Substitutions in a nanobody modelled against an N-acetyltransferase family protein

The target is an N-acetyltransferase family protein from Actinomycetota, possibly a single domain of it.

Target sequence: MNREASDADLPAIVEIFNQLLATTTIEWTDEAHTVDGRRQWLHEHRERGDPVLVATDDAAQVVGVAAYGDFRDAKKWPGYRFTVEHSIHVRQDCWGRGVGRSLLEALVAQARLAGKHVMVGAIDEDNVGSIEFHRRLGFVEVARMPEIGFKHDRWLGLVLVQRTL

Starting nanobody (VHH), numbered sequentially like the target: QVQLQESGGGLVQAGGSLRLSCAASGTISSILIYGWYRQAPGKEREFVATISRSGRTNYADSVKGRFTISRDNAKNTVYLQMNSLKPEDTAVYYCAVAAILSSDDDGVELYWGQGTQVTVSS

In silico complex, binder last:
Amino acid sequence: MNREASDADLPAIVEIFNQLLATTTIEWTDEAHTVDGRRQWLHEHRERGDPVLVATDDAAQVVGVAAYGDFRDAKKWPGYRFTVEHSIHVRQDCWGRGVGRSLLEALVAQARLAGKHVMVGAIDEDNVGSIEFHRRLGFVEVARMPEIGFKHDRWLGLVLVQRTL
Amino acid sequence: QVQLQESGGGLVQAGGSLRLSCAASGTISSILIYGWYRQAPGKEREFVATISRSGRTNYADSVKGRFTISRDNAKNTVYLQMNSLKPEDTAVYYCAVAAILSSDDDGVELYWGQGTQVTVSS
């Protein structure tokens, strides 16, 4: 079940972010997320009118988090104001259950109705599964940038995908 | 199937107010977000405002501070309070929803109303 995130969801959100931070290349930082940091992040989305969604299982436990925001700072560069970038984090033991698809489709629908024109995704080039997932959902690969990131003592390539809304 | 019925349009003098309503009916499991759009003669349809199920709002720059979107989730109804109306607000106003139907799939579909005319005289 998808719904908007609340402050009560922050401990579960932080747990999901830190699980994925430790075990994947979904985020290119080593700094653990904190409840206070994610509260500020949630507050900033609320102020901009940008969504933060959670997915819950049958026991009402949070199993996924999705959001979008400006692709580039639209206050500084207003020409980007119709382009958003998404992020989706699904608890690892819940992968393969359609949680990511449901969350991304909800973000796409919200972005369309909010008058956005393009949604961008940024994916580790080695994450073939995520690249294929996005392609099935109507995203098209538009760039590859080799060796632009560094984590786990190795260089990482970035694939950019986008979907016109 | 979802049907959207707008009401509340009409003719008003500049500086006046109108309140639009839109009720969604049919087989609906959940509405994720409601929206208002408008299309002026000779122009493309443009975004006006959205409100999510939880009440989170977004507004076009041209209407911010003058228009207020609200909703009643129990009635599957969205409202647009339009204050300080200008001749430039003249358009057909459409409501839209992003909804999950009662199907087994979590797919999200967009539905549009037929529109209601708003005319602001100078």

All structures and binding outcomes here are computed predictions, not measurements.

The first variant changes S to L at position 54, in the binder's CDR2, and the prediction is weaker binding. Neither it nor the starting design settles into a reliable position on the target, so no contacts explain the difference. The starting design remains the baseline, the best design so far and the one on which the next substitution is made.

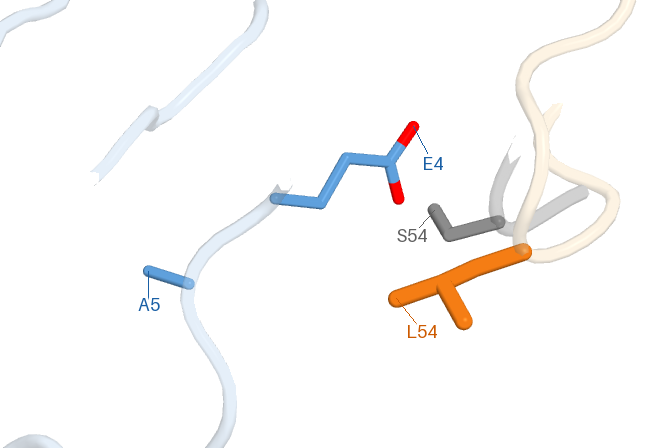
S to L at binder position 54 with target E4 and A5, showing the old side chain in gray, the new one in orange and target residues in blue. Here and below, any dashes link polar atoms that lie close in one sampled model; the text follows the consensus of the predictions, so the two can differ.

With I to R at position 33, in CDR1, the variant should bind more tightly than the baseline. A defined complex now appears. Binder R33 hydrogen bonds to target Q110 and the backbone of target G49, and lies against target L113 and A114. Arginine probably suits this site because its long aliphatic stem can cover nonpolar helix residues while its tip donates hydrogen bonds, which isoleucine's side chain cannot do. This variant becomes the baseline.

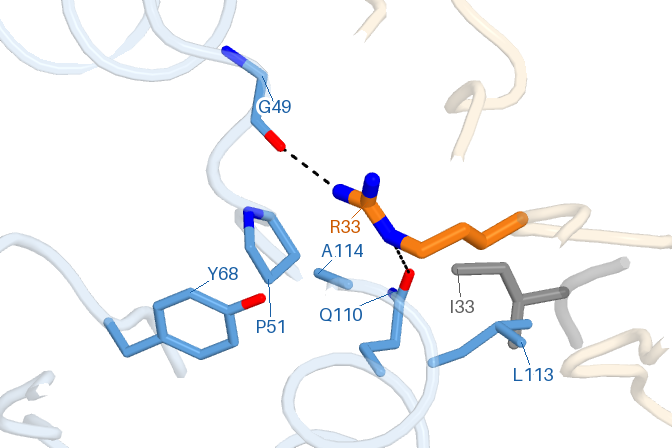
I to R at binder position 33, with target G49, P51, Y68, Q110, L113 and A114.

After T to K at position 50, in CDR2, predicted affinity is much lower. Binder T50 hydrogen bonds to the backbone of target L113 and rests on target A114, whereas the lysine variant has no dependable binding mode. A short polar side chain seems to fit this close approach to the helix, where a long, charged one may find no room. T50 is kept.

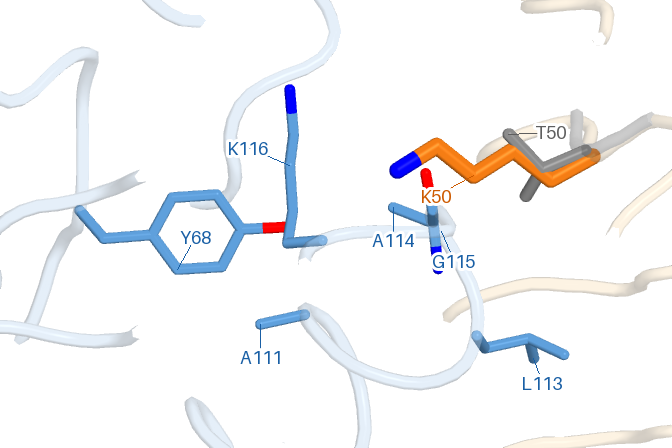
T to K at binder position 50, overlaid on the earlier design's pose, with target Y68, A111, L113, A114, G115 and K116.

Next to the baseline, the variant with S to N at position 29, in CDR1, is predicted to bind about equally well. Both side chains only graze target M1. The position appears peripheral, so exchanging one small polar residue for another matters little, and the baseline is unchanged.

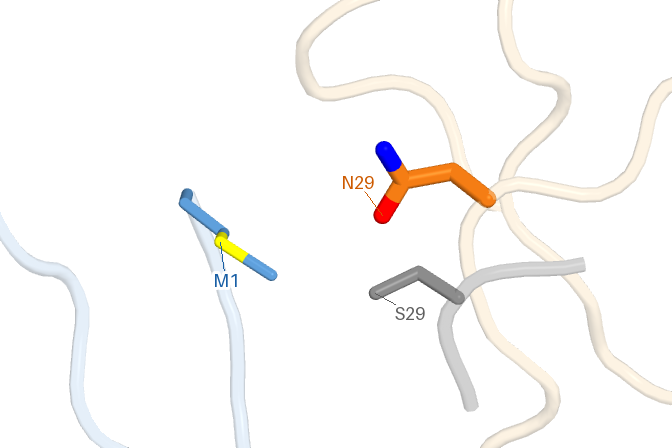
S to N at binder position 29, with target M1.

The substitution of R to S at position 33 is predicted to hurt binding severely. Arginine's hydrogen bonds to target G49 and Q110 and its contact with L113 and A114 give way to an uncertain placement of the whole binder. Serine can form hydrogen bonds, but it is presumably too short to reach these partners or cover the helix. R33 stays.

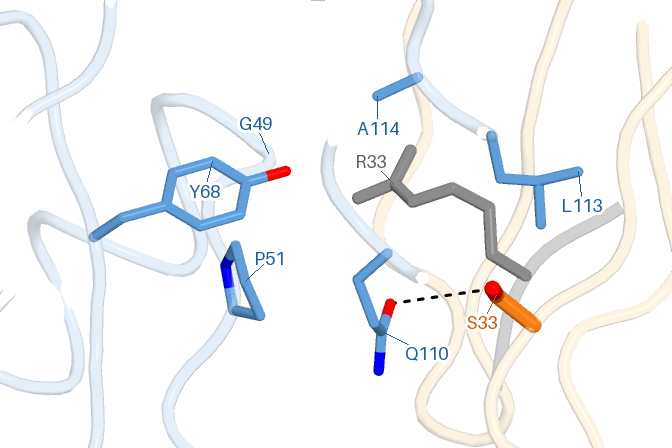
R to S at binder position 33, with target G49, P51, Y68, Q110, L113 and A114.

Once L to T at position 32, in CDR1, is in the sequence, expected affinity falls sharply. Binder L32 sits against target E4 and Q110, linking the N-terminal strand with the helix, and with threonine no well-defined complex forms. The shorter, more polar side chain probably leaves that space underfilled. The substitution is dropped.

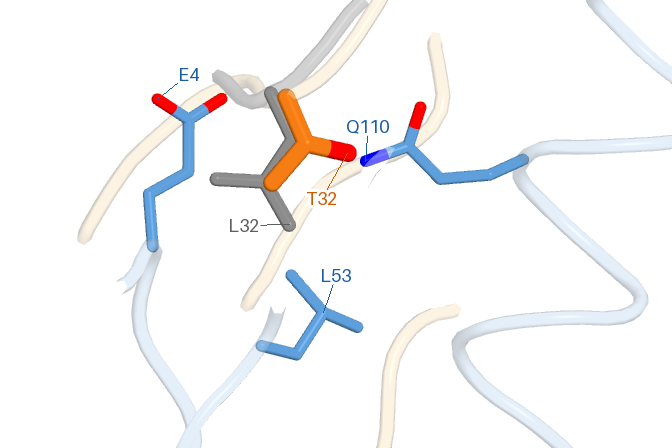
L to T at binder position 32, with target E4, L53 and Q110.

For R to Y at position 56, in CDR2, the prediction is stronger binding. Binder R56 forms a salt bridge with target E47, hydrogen bonds to its backbone and contacts target G49. Y56 instead lies against target R46 and G49, while binder R53 stops packing against target E4. An aromatic ring may be a better neighbor for R46 than another positive charge, and an exposed salt bridge is often worth little. Y56 joins R33 in the baseline.

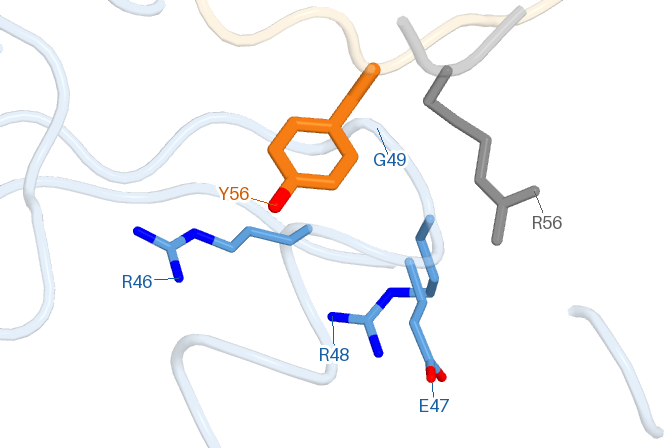
R to Y at binder position 56, with target R46, E47, R48 and G49.

With S to D at position 52, in CDR2, the variant should bind far less tightly than the baseline. Binder S52 lightly touches target E4, whereas D52 only brushes target G49. Binder R53 gains packing and a salt bridge with E4, but these do not compensate. A plausible cause is the cost of bringing a negative charge into the interface near a glutamate. S52 is retained.

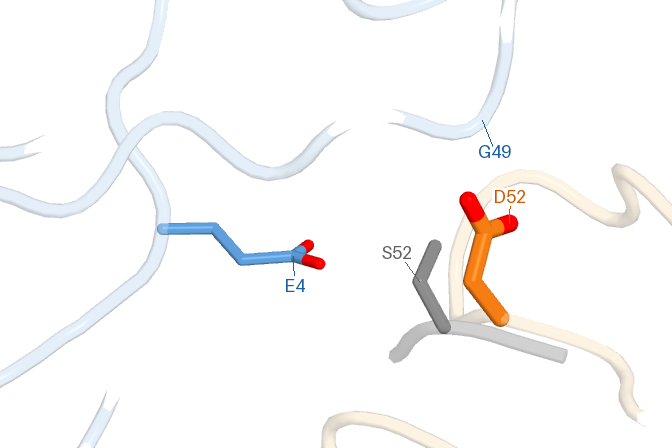
S to D at binder position 52, with target E4 and G49.

After R to H at position 33, predicted affinity is much lower. In the baseline, R33 still hydrogen bonds to target G49 and Q110 and lies along Q110, L113 and A114, but the histidine variant cannot be placed with confidence. Histidine offers nitrogen donors, yet it is shorter, stiffer and mostly uncharged, so polarity alone seems insufficient. The baseline stands.

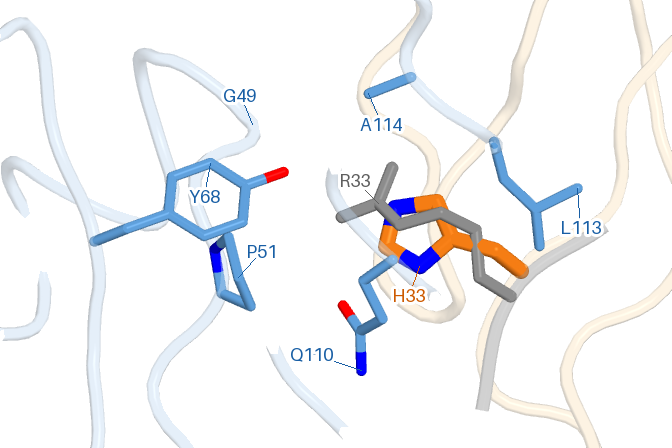
R to H at binder position 33, with target G49, P51, Y68, Q110, L113 and A114.

Compared with the baseline, the variant with R to W at position 33 is predicted to bind far worse. The same arginine contacts are lost, and again no reliable complex replaces them. Tryptophan supplies ample surface, so size alone does not seem to be the requirement either. Together with isoleucine, serine and histidine, it points to arginine's combination of reach, flexibility and a charged, hydrogen-bonding tip. R33 is kept.

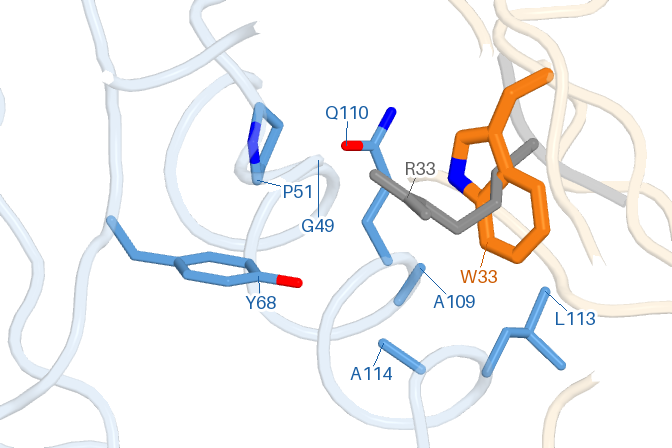
R to W at binder position 33, with target G49, P51, Y68, A109, Q110, L113 and A114.

The substitution of D to I at position 105, in CDR3, is predicted to leave binding essentially unchanged. Binder D105 skims target M1 and N2, and I105 makes fuller contact with M1. Chain ends are often mobile, which may be why a nonpolar contact there earns so little. The substitution is not carried forward.

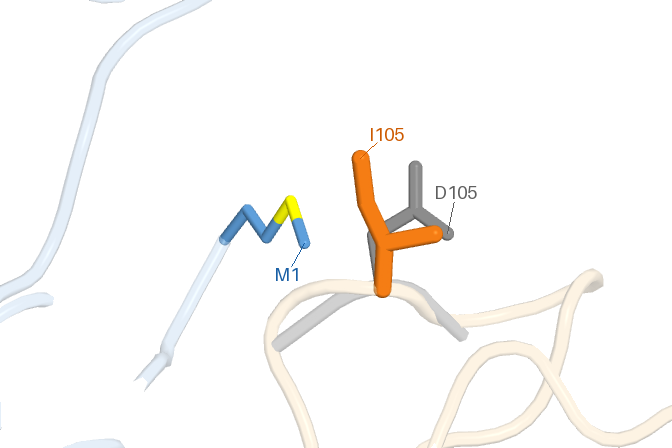
D to I at binder position 105, with target M1.

With R to K at position 53, in CDR2, in the sequence, expected affinity is about the same. Binder R53 makes a backbone hydrogen bond to target E4, while K53 rests against that residue. Both side chains are long and positive, and the baseline contact does not use arginine's tip, which may explain the tolerance. R53 remains.

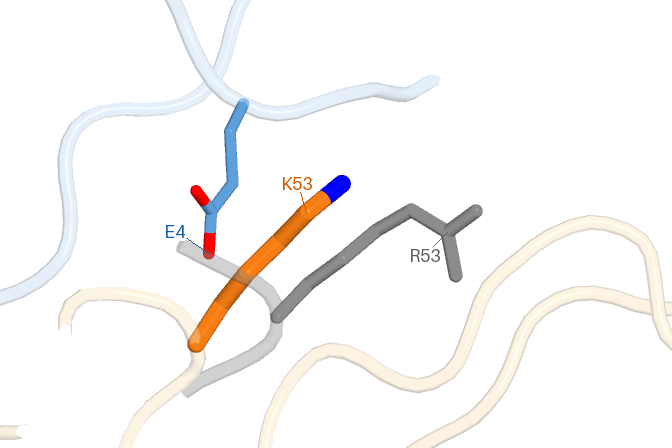
R to K at binder position 53, with target E4.

For A to P at position 98, in CDR3, the prediction is much weaker binding. Binder A98 makes glancing contact with target A109 and L113, and the proline variant has no settled position on the target. Proline removes a backbone hydrogen bond donor and restricts the chain, so it may distort the base of CDR3. The baseline is unchanged.

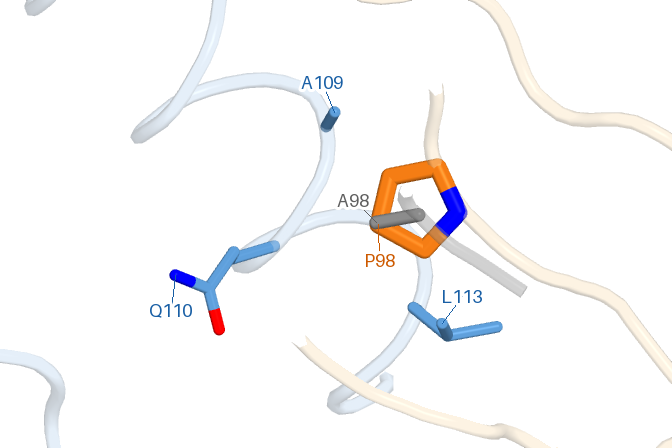
A to P at binder position 98, overlaid on the earlier design's pose, with target A109, Q110 and L113.

With R to N at position 53, the variant should bind about as well as the baseline. The backbone hydrogen bond to target E4 gives way to a marginal contact. Since arginine, lysine and asparagine perform alike, neither length nor positive charge appears important here, in contrast to binder position 33. R53 is again retained.

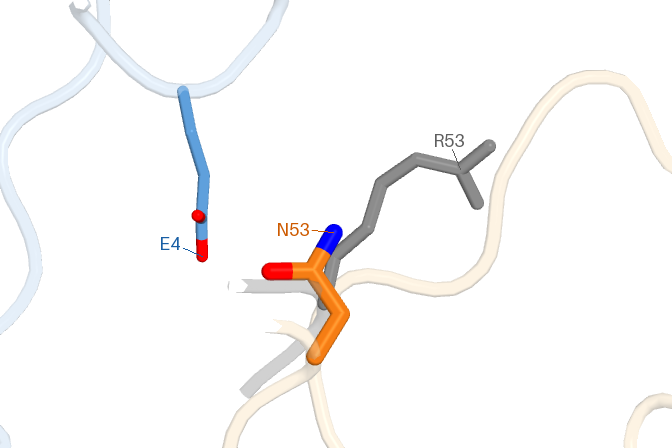
R to N at binder position 53, with target E4.

After S to L at position 54, now made alongside R33 and Y56, predicted affinity is higher. L54 keeps serine's backbone hydrogen bond to target E4 and trades the side-chain hydrogen bond for packing on that residue. Elsewhere, binder Y37 gains a hydrogen bond to the backbone of target G115, and binder T50 comes to rest on target L113. Binder R33 loses contact with target A114, binder Y56 with target G49, and binder D61 loses its salt bridge to target R81.

The interface therefore shifts, and the gain may not come from the leucine contact alone. The same substitution is unfavorable in the starting design, which suggests that it helps only when other residues already hold CDR2 against the target. L54 enters the baseline.

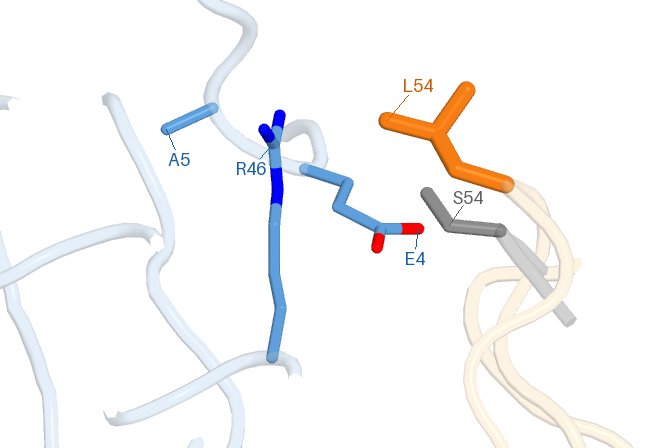
S to L at binder position 54, with target E4, A5 and R46.

Next to that baseline, the variant with A to V at position 98 is predicted to bind better. Where alanine only grazes target L113, valine packs against A109, Q110 and L113. Its small branched side chain probably fills a gap over the helix without the backbone constraints of proline. Binder L54 also reaches target S6, and binder N58 meets target G49. The gain comes despite lost hydrogen bonds from binder R33 and Y37 to the backbones of target G49 and R112, respectively, and lost contact between binder F47 and target A114. V98 is carried forward.

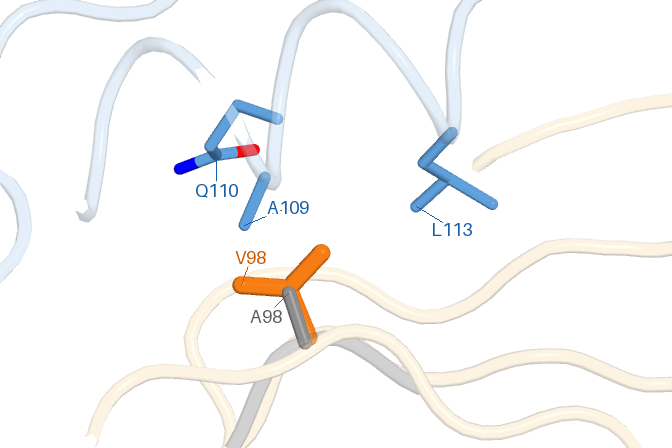
A to V at binder position 98, with target A109, Q110 and L113.

The substitution of L to F at position 32 is predicted to hurt binding greatly. Binder L32 now lies against target R3 and L53, and F32 keeps these neighbors and adds target N2. The contacts alone do not explain the loss, although the rigid ring may fit poorly. With threonine also unfavorable, the site seems to prefer leucine's size and shape, and L32 stays.

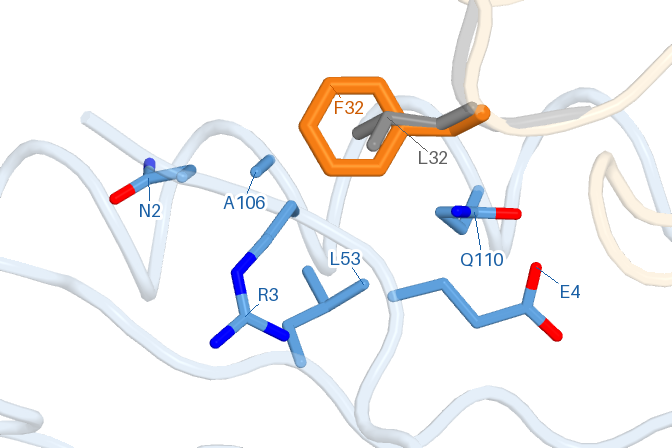
L to F at binder position 32, with target N2, R3, E4, L53, A106 and Q110.

Once G to R at position 35, in CDR1, is introduced, expected affinity is far lower. Binder G35 just touches target L113, and the arginine variant yields no trustworthy complex. Where even glycine reaches the target, a long charged side chain probably crowds the helix or neighboring binder residues. G35 is retained.

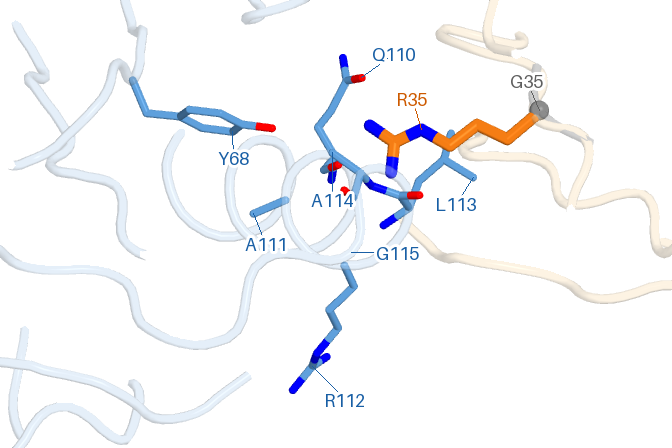
G to R at binder position 35, overlaid on the earlier design's pose, with target Y68, Q110, A111, R112, L113, A114 and G115.

The best design overall combines I to R at position 33, S to L at position 54, R to Y at position 56 and A to V at position 98. It is predicted to bind far better than the starting design, and its interface is modelled with confidence.

Final sequence: QVQLQESGGGLVQAGGSLRLSCAASGTISSILRYGWYRQAPGKEREFVATISRLGYTNYADSVKGRFTISRDNAKNTVYLQMNSLKPEDTAVYYCAVVAILSSDDDGVELYWGQGTQVTVSS

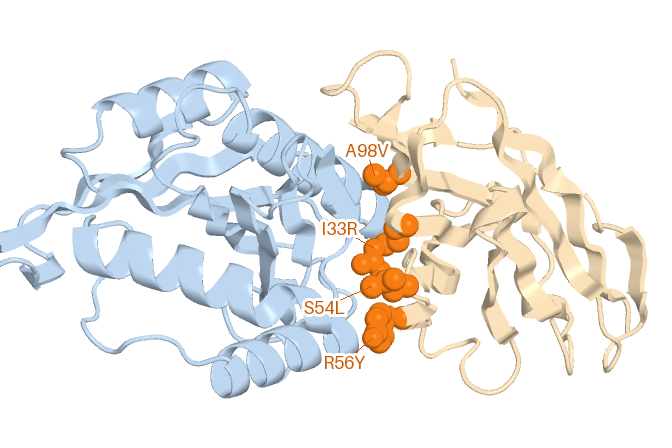
The final complex, with the target in pale blue, the binder in pale orange and side chains that differ from the start as orange spheres.

The predictions favor a binder that covers the target helix around L113 with closely fitted side chains. Binder R33, Y37, T50, V98 and L110 all converge on that leucine, and binder V108 extends the contact to target A106. Position 33 favors arginine, whose stem covers L113 while its tip hydrogen bonds to target Q110. Position 98 favors a small branched hydrophobic residue, and Y37 supplies hydrogen bonding to the backbone of target L113 and G115.

On the target's N-terminal segment, the predictions favor leucine at binder position 32, against target R3 and nearby L53, with binder I100 resting on target N2. Target E4 is held by a small neutral polar residue at binder position 52, the backbone at positions 53 and 54, and a leucine side chain at 54 that helps in the presence of R33 and Y56. Tyrosine at binder position 56 packs against and hydrogen bonds to target R46.

Binder positions 29, 53 and 105 tolerate the substitutions tried, without predicted gain. The predictions disfavor long charged side chains at positions 35 and 50, a negative charge at 52, proline at 98, threonine or phenylalanine at 32, and every tested alternative to arginine at 33.